The target is a bacterial transcriptional regulator of the AsnC family.

Target sequence: MTLQLSSEGPKASRSSASVEVKPNGGPIRLDRIDRRIVSELQVDATLPLARLADRVGLSQTPCWKRVQKLEQAGIITRRVALVDPGKIGLGLTAFVAVSAADHGLAWRDTFIRVTGAMPEIVEIWRVAGEADYLLKVVVSDLPAFDAFYGRLTASIELKSVSSQLALERVAHTTALPISLTDS

Starting binder: MEMSKNYELIIEEEKLDDGYVRLTFTLRPKKENKRNPTMRLTLVAKEEDKEKVKKFITKMFRRWVKRLEARQ

Predicted complex (target, then binder):
């Protein structure tokens, strides 16, 4: 387990444009401008600060402080480029549903370690269905899928594996639906 | 079809619109037990490529069966 230390001590002041919910179980409340910032950065995180500030109705310093607050609170987790898998030769996506051979902790620890080391697996979900896990796998083609599948089944005992090869990604977005209206 | 003395492969075809076919390959043990997994693969191919895809996937499953039986 790796821990990252945050900045020392709590901050001495708060932005006048934000509302903070007391920690008696309540999360930090986002105001309308915070939600607008999140909305803009979910679409284009390379937006220069001056442009972002203009779009949300702030000068640059208060805008920057709000972005920093959102990052420190973990609301904005990281900023990354999105890549077209087809243009980098990753032409096959598969959704792989697996059922555990064993529900003990040893099996689970092995499964997490094995699948976490496979770069072809871009998402791992523990699900409530008949399968125990759903994996999103991205590879170049069927021969690459065969090689991946061979490594997976050789590395961990599975009760069942059901793979569906994706035909087409009909729609895709990383932008989460955040309300821009106050209630 | 028999893949080994312990496994069989079932291939199911479902005709779709526009010259496509859904192919479902199910590898299952001949005797039910928890140590012999069931494996399923579903994909869609053009009707004209159907037999080529069946041959490729069948070879895939033969390799997987050999690996599974080597673990015994």
């Amino acid at each position: 387990m790796t821990l990252q230390l945050s900045s020392e001590g709590p901050k001495a002041s708060r932005s006048s444009a934000s509302v903070e919910v007391k920690p008696n179980g309540g999360p930090i409340r986002l105001d309308r401008i915070d939600r607008r910032i999140v909305s803009e950065l979910q679409v284009d995180a390379t937006l220069p600060l001056a442009r972002l500030a203009d779009r949300v109705g702030l000068s640059q310093t208060p805008c920057w402080k709000r972005v920093q607050k959102l990052e420190q609170a973990g609301i904005i987790t990281r900023r990354v480029a999105l890549v077209d898998p087809g243009k980098i030769g990753l032409g096959l996506t598969a959704f792989v549903a697996v059922s555990a051979a064993d529900h003990g902790l040893a099996w689970r620890d092995t499964f997490i370690r094995v699948t976490g080391a496979m770069p072809e697996i871009v998402e791992i979900w523990r699900v409530a269905g008949e399968a125990d896990y759903l994996l999103k796998v991205v590879v170049s083609d069927l021969p690459a899928f065969d090689a991946f599948y061979g490594r997976l089944t050789a590395s961990i005992e599975l009760k069942s594996v059901s793979s569906q090869l994706a035909l087409e990604r009909v729609a895709h977005t990383t932008a989460l639906p955040i309300s821009l209206t106050d209630s | 079809m028999e893949m080994s003395k312990n496994y069989e492969l079932i291939i199911e075809e479902e005709k779709l619109d526009d010259g496509y076919v859904r192919l479902t390959f199910t590898l299952r043990p001949k005797k039910e037990n928890k140590r012999n997994p069931t494996m399923r693969l579903t994909l869609v191919a053009k009707e004209e490529d159907k037999e080529k895809v069946k041959k490729f996937i069948t070879k895939m499953f033969r390799r997987w069966v050999k690996r599974l039986e080597a673990r015994q």

Every structure and binding outcome here is a prediction from a modeled complex, and none has been measured.

The first trial makes three changes to the binder: Thr42Ser, Ile57Leu and Arg71Ala. Thr42, on the binder's interface strand, forms backbone hydrogen bonds with the target's Ser163 and Leu165. On the binder's helix, Ile57 rests against target Leu142 and Arg71 hydrogen-bonds to the backbone of target Thr153. The variant scores below the starting design, which remains the template, meaning the best design so far. It has no reliable placement on the target, and the loss cannot be assigned to any one change.

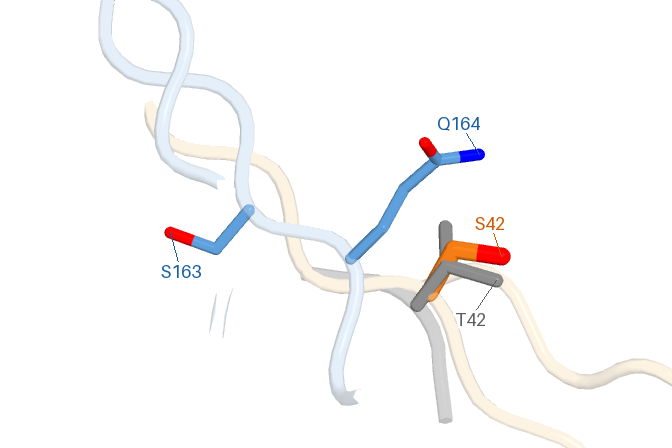
Thr42Ser near target Ser163 and Gln164, with the old side chain in gray, the new one in orange and target residues in blue. Only one of the repeated predictions is pictured each time, with dashes for its possible hydrogen bonds; a bond that most other predictions lack is treated as absent in the text.

Trial 2 combines Met39Ala, Arg40Lys and Arg71Leu. Met39 lies against the target helix at Tyr149 and Thr153, Arg40 pairs its backbone with Val161 and Ser163 while touching Ser162, and Arg71 bonds to Thr153. Predicted binding is stronger, and this becomes the template.

Ala39 now touches Val161, Lys40 keeps the arginine's contacts, and Leu71 makes no lasting contact. The binder also shifts: its Leu41 gains target Phe145, Phe56 gains Asp146 and Met60 gains Tyr149, while Trp64 loses a hydrogen bond to Asp146. A smaller residue at 39 may let the surfaces fit more closely, though this trial alone cannot separate the changes.

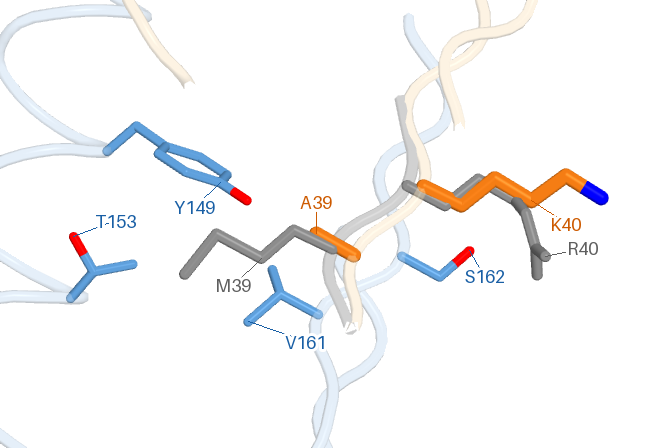
Arg40Lys and Met39Ala with target Tyr149, Thr153, Val161 and Ser162.

Trial 3 tries Lys40Arg, Val44Phe and Ile57Tyr. Lys40 pairs with the target strand, Val44 touches target Leu167, and Ile57 touches Leu142. The variant comes out far behind in the prediction, with no dependable bound arrangement. Two new aromatic rings could crowd sites that held compact side chains, but neither is tested alone.

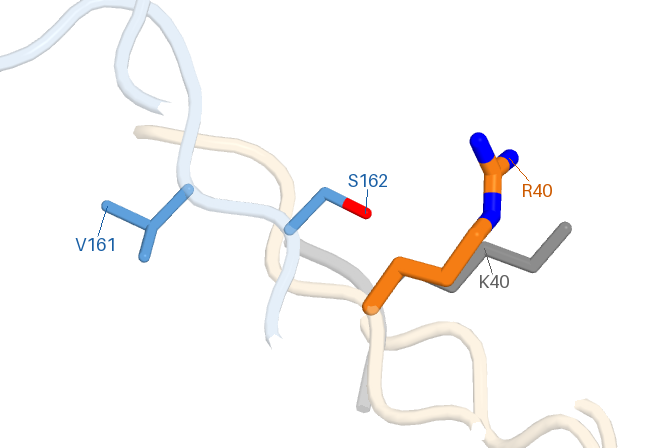
Lys40Arg beside target Val161 and Ser162.

Trial 4 is the single change Ala39Met, restoring the original residue where alanine touches target Val161. It scores far below the template. Methionine returns to Tyr149 and Thr153, and the contacts that binder Leu41, Phe56 and Met60 gained in trial 2 all disappear. This isolates the value of Ala39. The longer side chain probably acts as a wedge, keeping its neighbors from settling against the target helix.

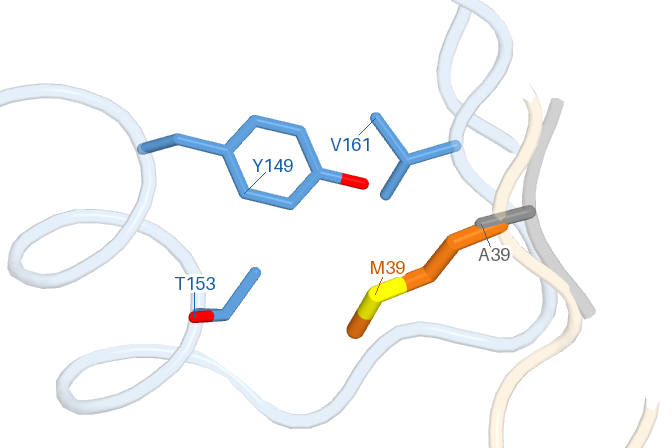
Ala39Met among target Tyr149, Thr153 and Val161.

Trial 5 brings together Thr38Phe, Leu41Pro and Arg67Ser. Thr38 makes backbone bonds with target Lys159 and Val161, and Leu41 contacts Phe145, Ser163 and Leu165. In the template, Arg67 hydrogen-bonds to Thr153 and leans on Ala154. Predicted binding is much weaker, and the complex is too uncertain to read contacts from. Proline is a plausible culprit, since it lacks a backbone NH and distorts strands, but the other changes may contribute.

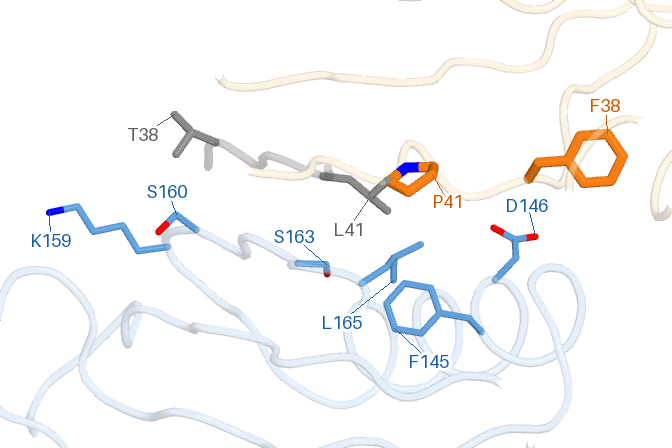
Leu41Pro and Thr38Phe with target Phe145, Lys159, Ser160, Ser163 and Leu165.

Trial 6 makes the change Met60Phe, at a binder helix position that lies against target Asp146 and Tyr149. The design falls far behind in the prediction and has no well-defined docking position. Both residues are hydrophobic, so shape is the likely issue: methionine can bend into a space that a rigid ring may not fit.

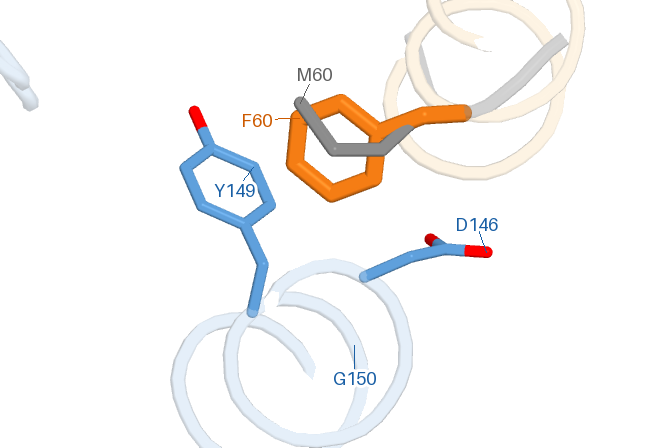
Met60Phe, laid onto the earlier design's pose, near target Asp146, Tyr149 and Gly150.

Trial 7 tests the next residue with Phe61Gly. In the template, Phe61 touches target Tyr149. The variant scores far below it. Glycine makes no persistent contact, and the three contacts gained in trial 2 are lost again. Binder Trp64 and Arg67 form polar bonds with Asp146, and Arg67 touches Gly150, but these do not compensate. Removing the ring probably leaves a cavity, and glycine may also loosen the helix.

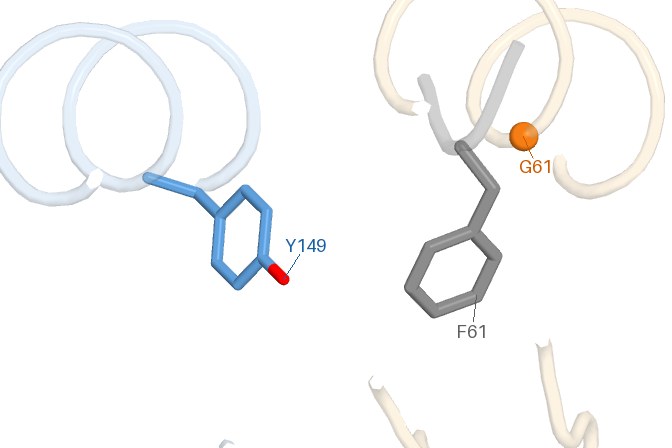
Phe61Gly next to target Tyr149.

Trial 8 combines Thr38Ser, Lys40Arg and Arg67Glu. Thr38 and Lys40 both pair with the target strand, while Arg67 reaches Thr153 and Ala154. Predicted binding is weaker. Ser38 and Arg40 preserve the contacts at their positions, but Glu67 only grazes its two partners. That suggests the missing arginine hydrogen bond matters, although serine's lower preference for strands could also play a part.

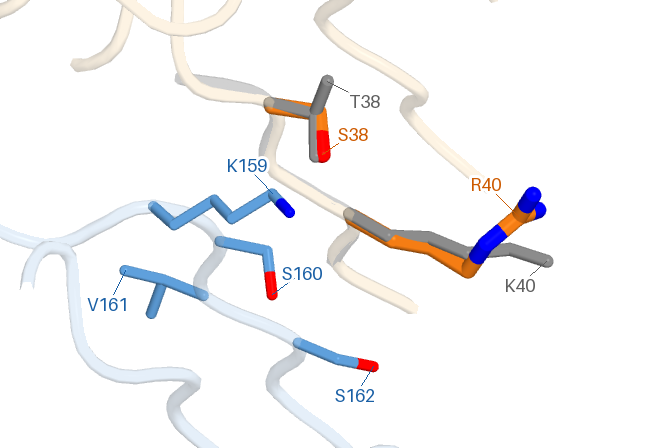
Lys40Arg and Thr38Ser along target Lys159, Ser160, Val161 and Ser162.

Trial 9 introduces Leu41Ile, Phe56His and Met60His. Leu41 touches target Phe145, Ser163 and Leu165, Phe56 covers Leu142, Pro143 and Asp146, and Met60 meets Asp146 and Tyr149. The design comes out far behind in the prediction, and its position on the target is unresolved. Two polar histidines may suit this largely hydrophobic patch poorly, and isoleucine's different branching could add to the cost.

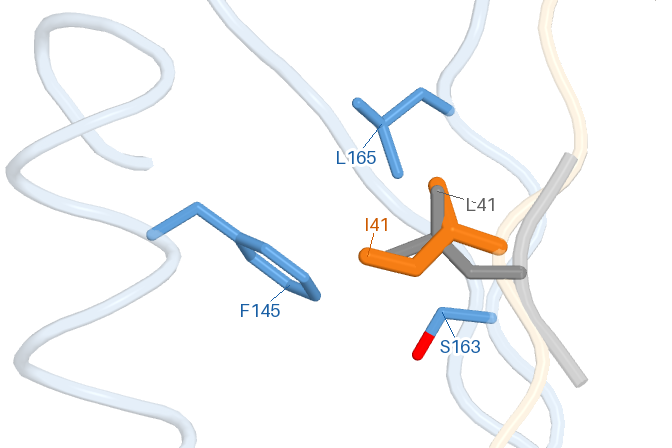
Leu41Ile with target Phe145, Ser163 and Leu165.

Trial 10 is Phe56Leu alone, replacing the ring that covers target Leu142, Pro143 and Asp146. It scores about level with the template, so Phe56 stays. Leucine touches the same three residues, and binder Leu43 and Val53 now reach Leu142 as well. An aromatic ring appears unnecessary here, perhaps because neighbors close in around the smaller hydrophobic side chain.

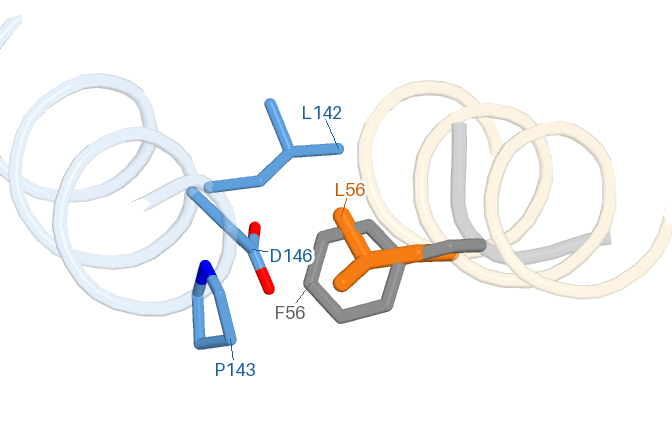
Phe56Leu against target Leu142, Pro143 and Asp146.

Trial 11 makes the change Leu43Phe on the binder strand, where leucine rests on target Leu165. Predicted binding is much weaker. The ring keeps Leu165 and adds Leu142, but binder Leu41 loses Phe145 and Arg67 loses Ala154. The extra bulk seems to win a local contact at the expense of the wider fit.

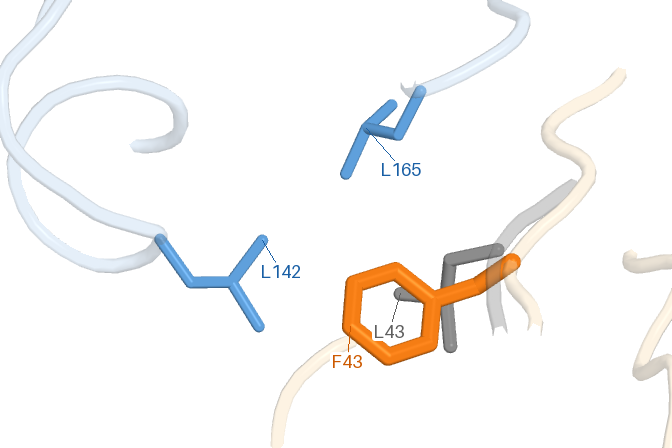
Leu43Phe with target Leu142 and Leu165.

Trial 12 tries Lys40Tyr. The lysine makes backbone bonds with target Val161 and Ser163 and touches Ser162. Predicted binding is essentially unchanged, and the template keeps Lys40. Tyrosine reproduces all these contacts, which suggests that this position works mainly through its backbone and does not need a positive charge.

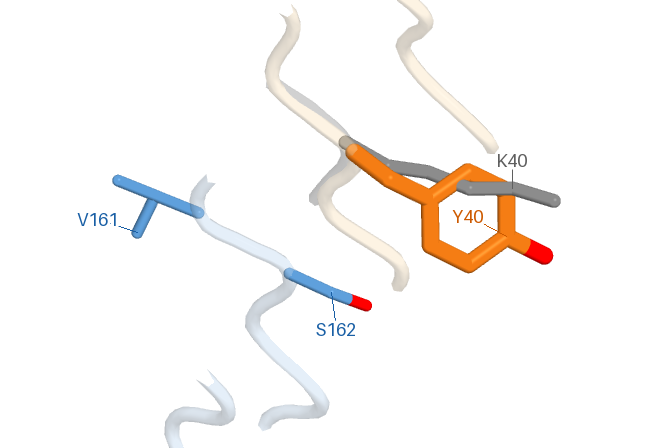
Lys40Tyr beside target Val161 and Ser162.

Trial 13 is Leu41Met, at the strand position touching target Phe145, Ser163 and Leu165. The two designs come out about even in the prediction, and Leu41 is retained. Methionine reaches the same three residues, probably because it is hydrophobic, similar in size and flexible enough to fill the same space.

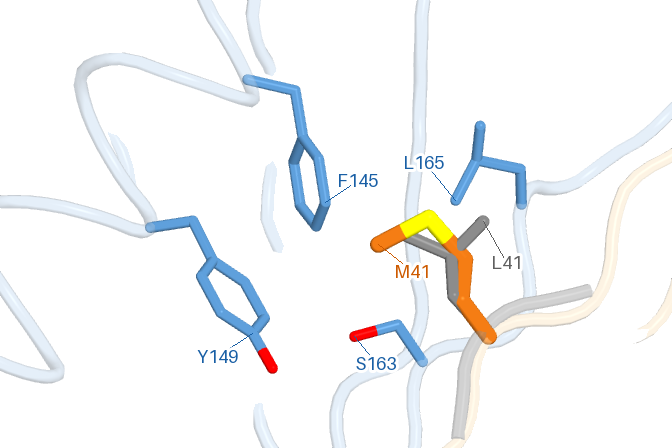
Leu41Met among target Phe145, Tyr149, Ser163 and Leu165.

Trial 14 combines Pro37Asp, Met60Gln and Arg67Glu. Pro37, in the loop before the binder strand, touches target Lys159. Met60 contacts Asp146 and Tyr149, and Arg67 contacts Thr153 and Ala154. The variant scores far below the template, with no trustworthy binding geometry. Glutamine has roughly methionine's length but is polar, which may be costly beside Tyr149. Its effect cannot be separated from those of the two new acidic residues.

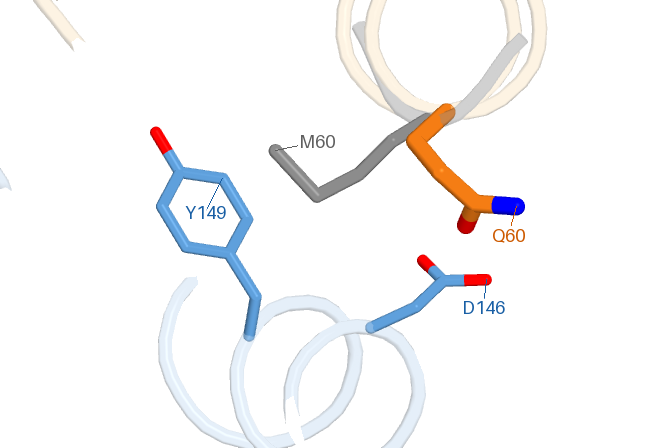
Met60Gln, laid onto the earlier design's pose, near target Asp146 and Tyr149.

Trial 15 makes the change Phe56Tyr, adding a hydroxyl to the ring over target Leu142, Pro143 and Asp146. It comes out behind in the prediction. Tyrosine keeps those contacts and adds a hydrogen bond to Asp146, yet binder Leu41 loses Phe145. Accommodating the hydroxyl may nudge the binder out of its closer fit, which would explain why leucine is tolerated here while tyrosine carries a cost.

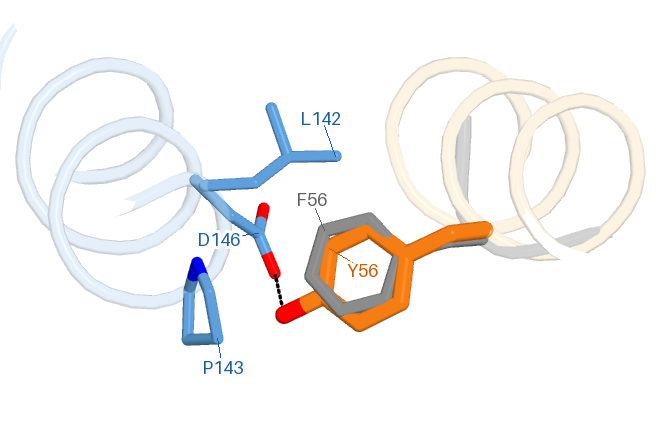
Phe56Tyr against target Leu142, Pro143 and Asp146.

Trial 16 is Leu71Arg, restoring the original residue near the end of the binder helix, where leucine has no stable target partner. Predicted binding is stronger, and the change enters the template. Arginine now hydrogen-bonds to the backbone of target Ala154, whereas in the starting design it reached Thr153. Its long, polar side chain likely suits the exposed carbonyls at the end of the target helix. This also suggests that trial 2 improved despite Arg71Leu.

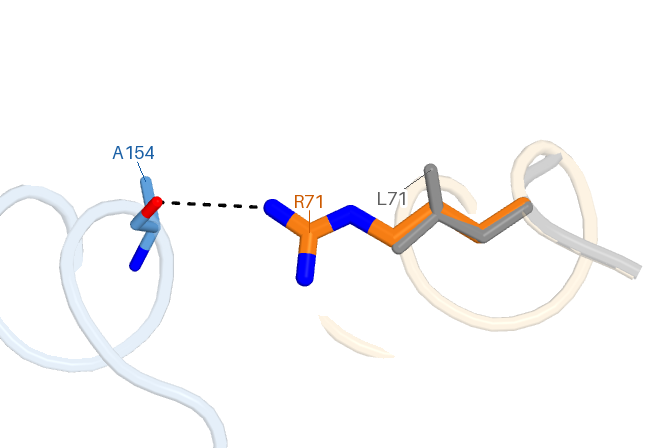
Leu71Arg near target Ala154.

That design is the best overall. It scores far above the start and has a confidently predicted interface, while differing only by Met39Ala and Arg40Lys.

Final binder: MEMSKNYELIIEEEKLDDGYVRLTFTLRPKKENKRNPTAKLTLVAKEEDKEKVKKFITKMFRRWVKRLEARQ

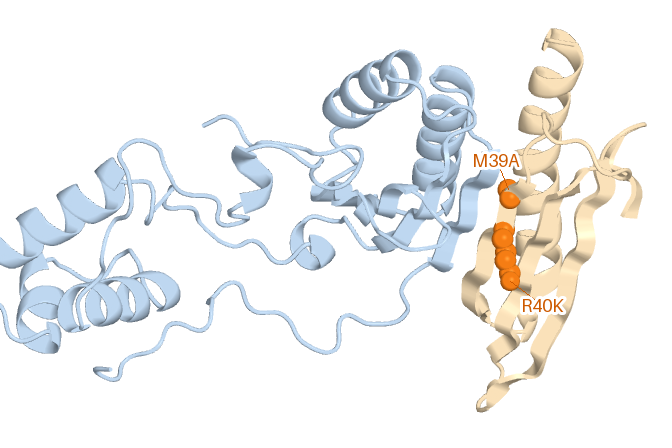
The whole final complex, with the target in pale blue, the binder in pale orange and the side chains that differ from the start as orange spheres.

For this target, the predictions favor a binder that pairs a strand with the target's Lys159 to Leu165 segment and lays a helix against its Leu142 to Ala154 helix. Binder positions 38, 40 and 42 supply the backbone hydrogen bonds, and 40 accepts lysine or tyrosine about equally. Between them, 39 is best kept small, as alanine, and 41 suits leucine or methionine. Leucine is preferred to phenylalanine at 43.

On the binder helix, the predictions favor phenylalanine or leucine at 56, flexible methionine at 60 and phenylalanine at 61 against target Tyr149. Arginine at 71 helps at the edge of the interface. Arg67 also looks worth keeping, though it is only changed in combination. Binder Arg63, which forms a salt bridge with target Asp146, and Trp64, which touches Tyr149, Thr153 and Val161, are never varied.

The main things to avoid are extra bulk at 39, 43 or 60, a hydroxyl on the ring at 56, glycine at 61 and, less certainly, proline in the strand or polar residues in the hydrophobic patch. A new hydrogen bond does not guarantee a gain, and every variant seen to lose the contact between binder position 41 and target Phe145 has weaker predicted binding.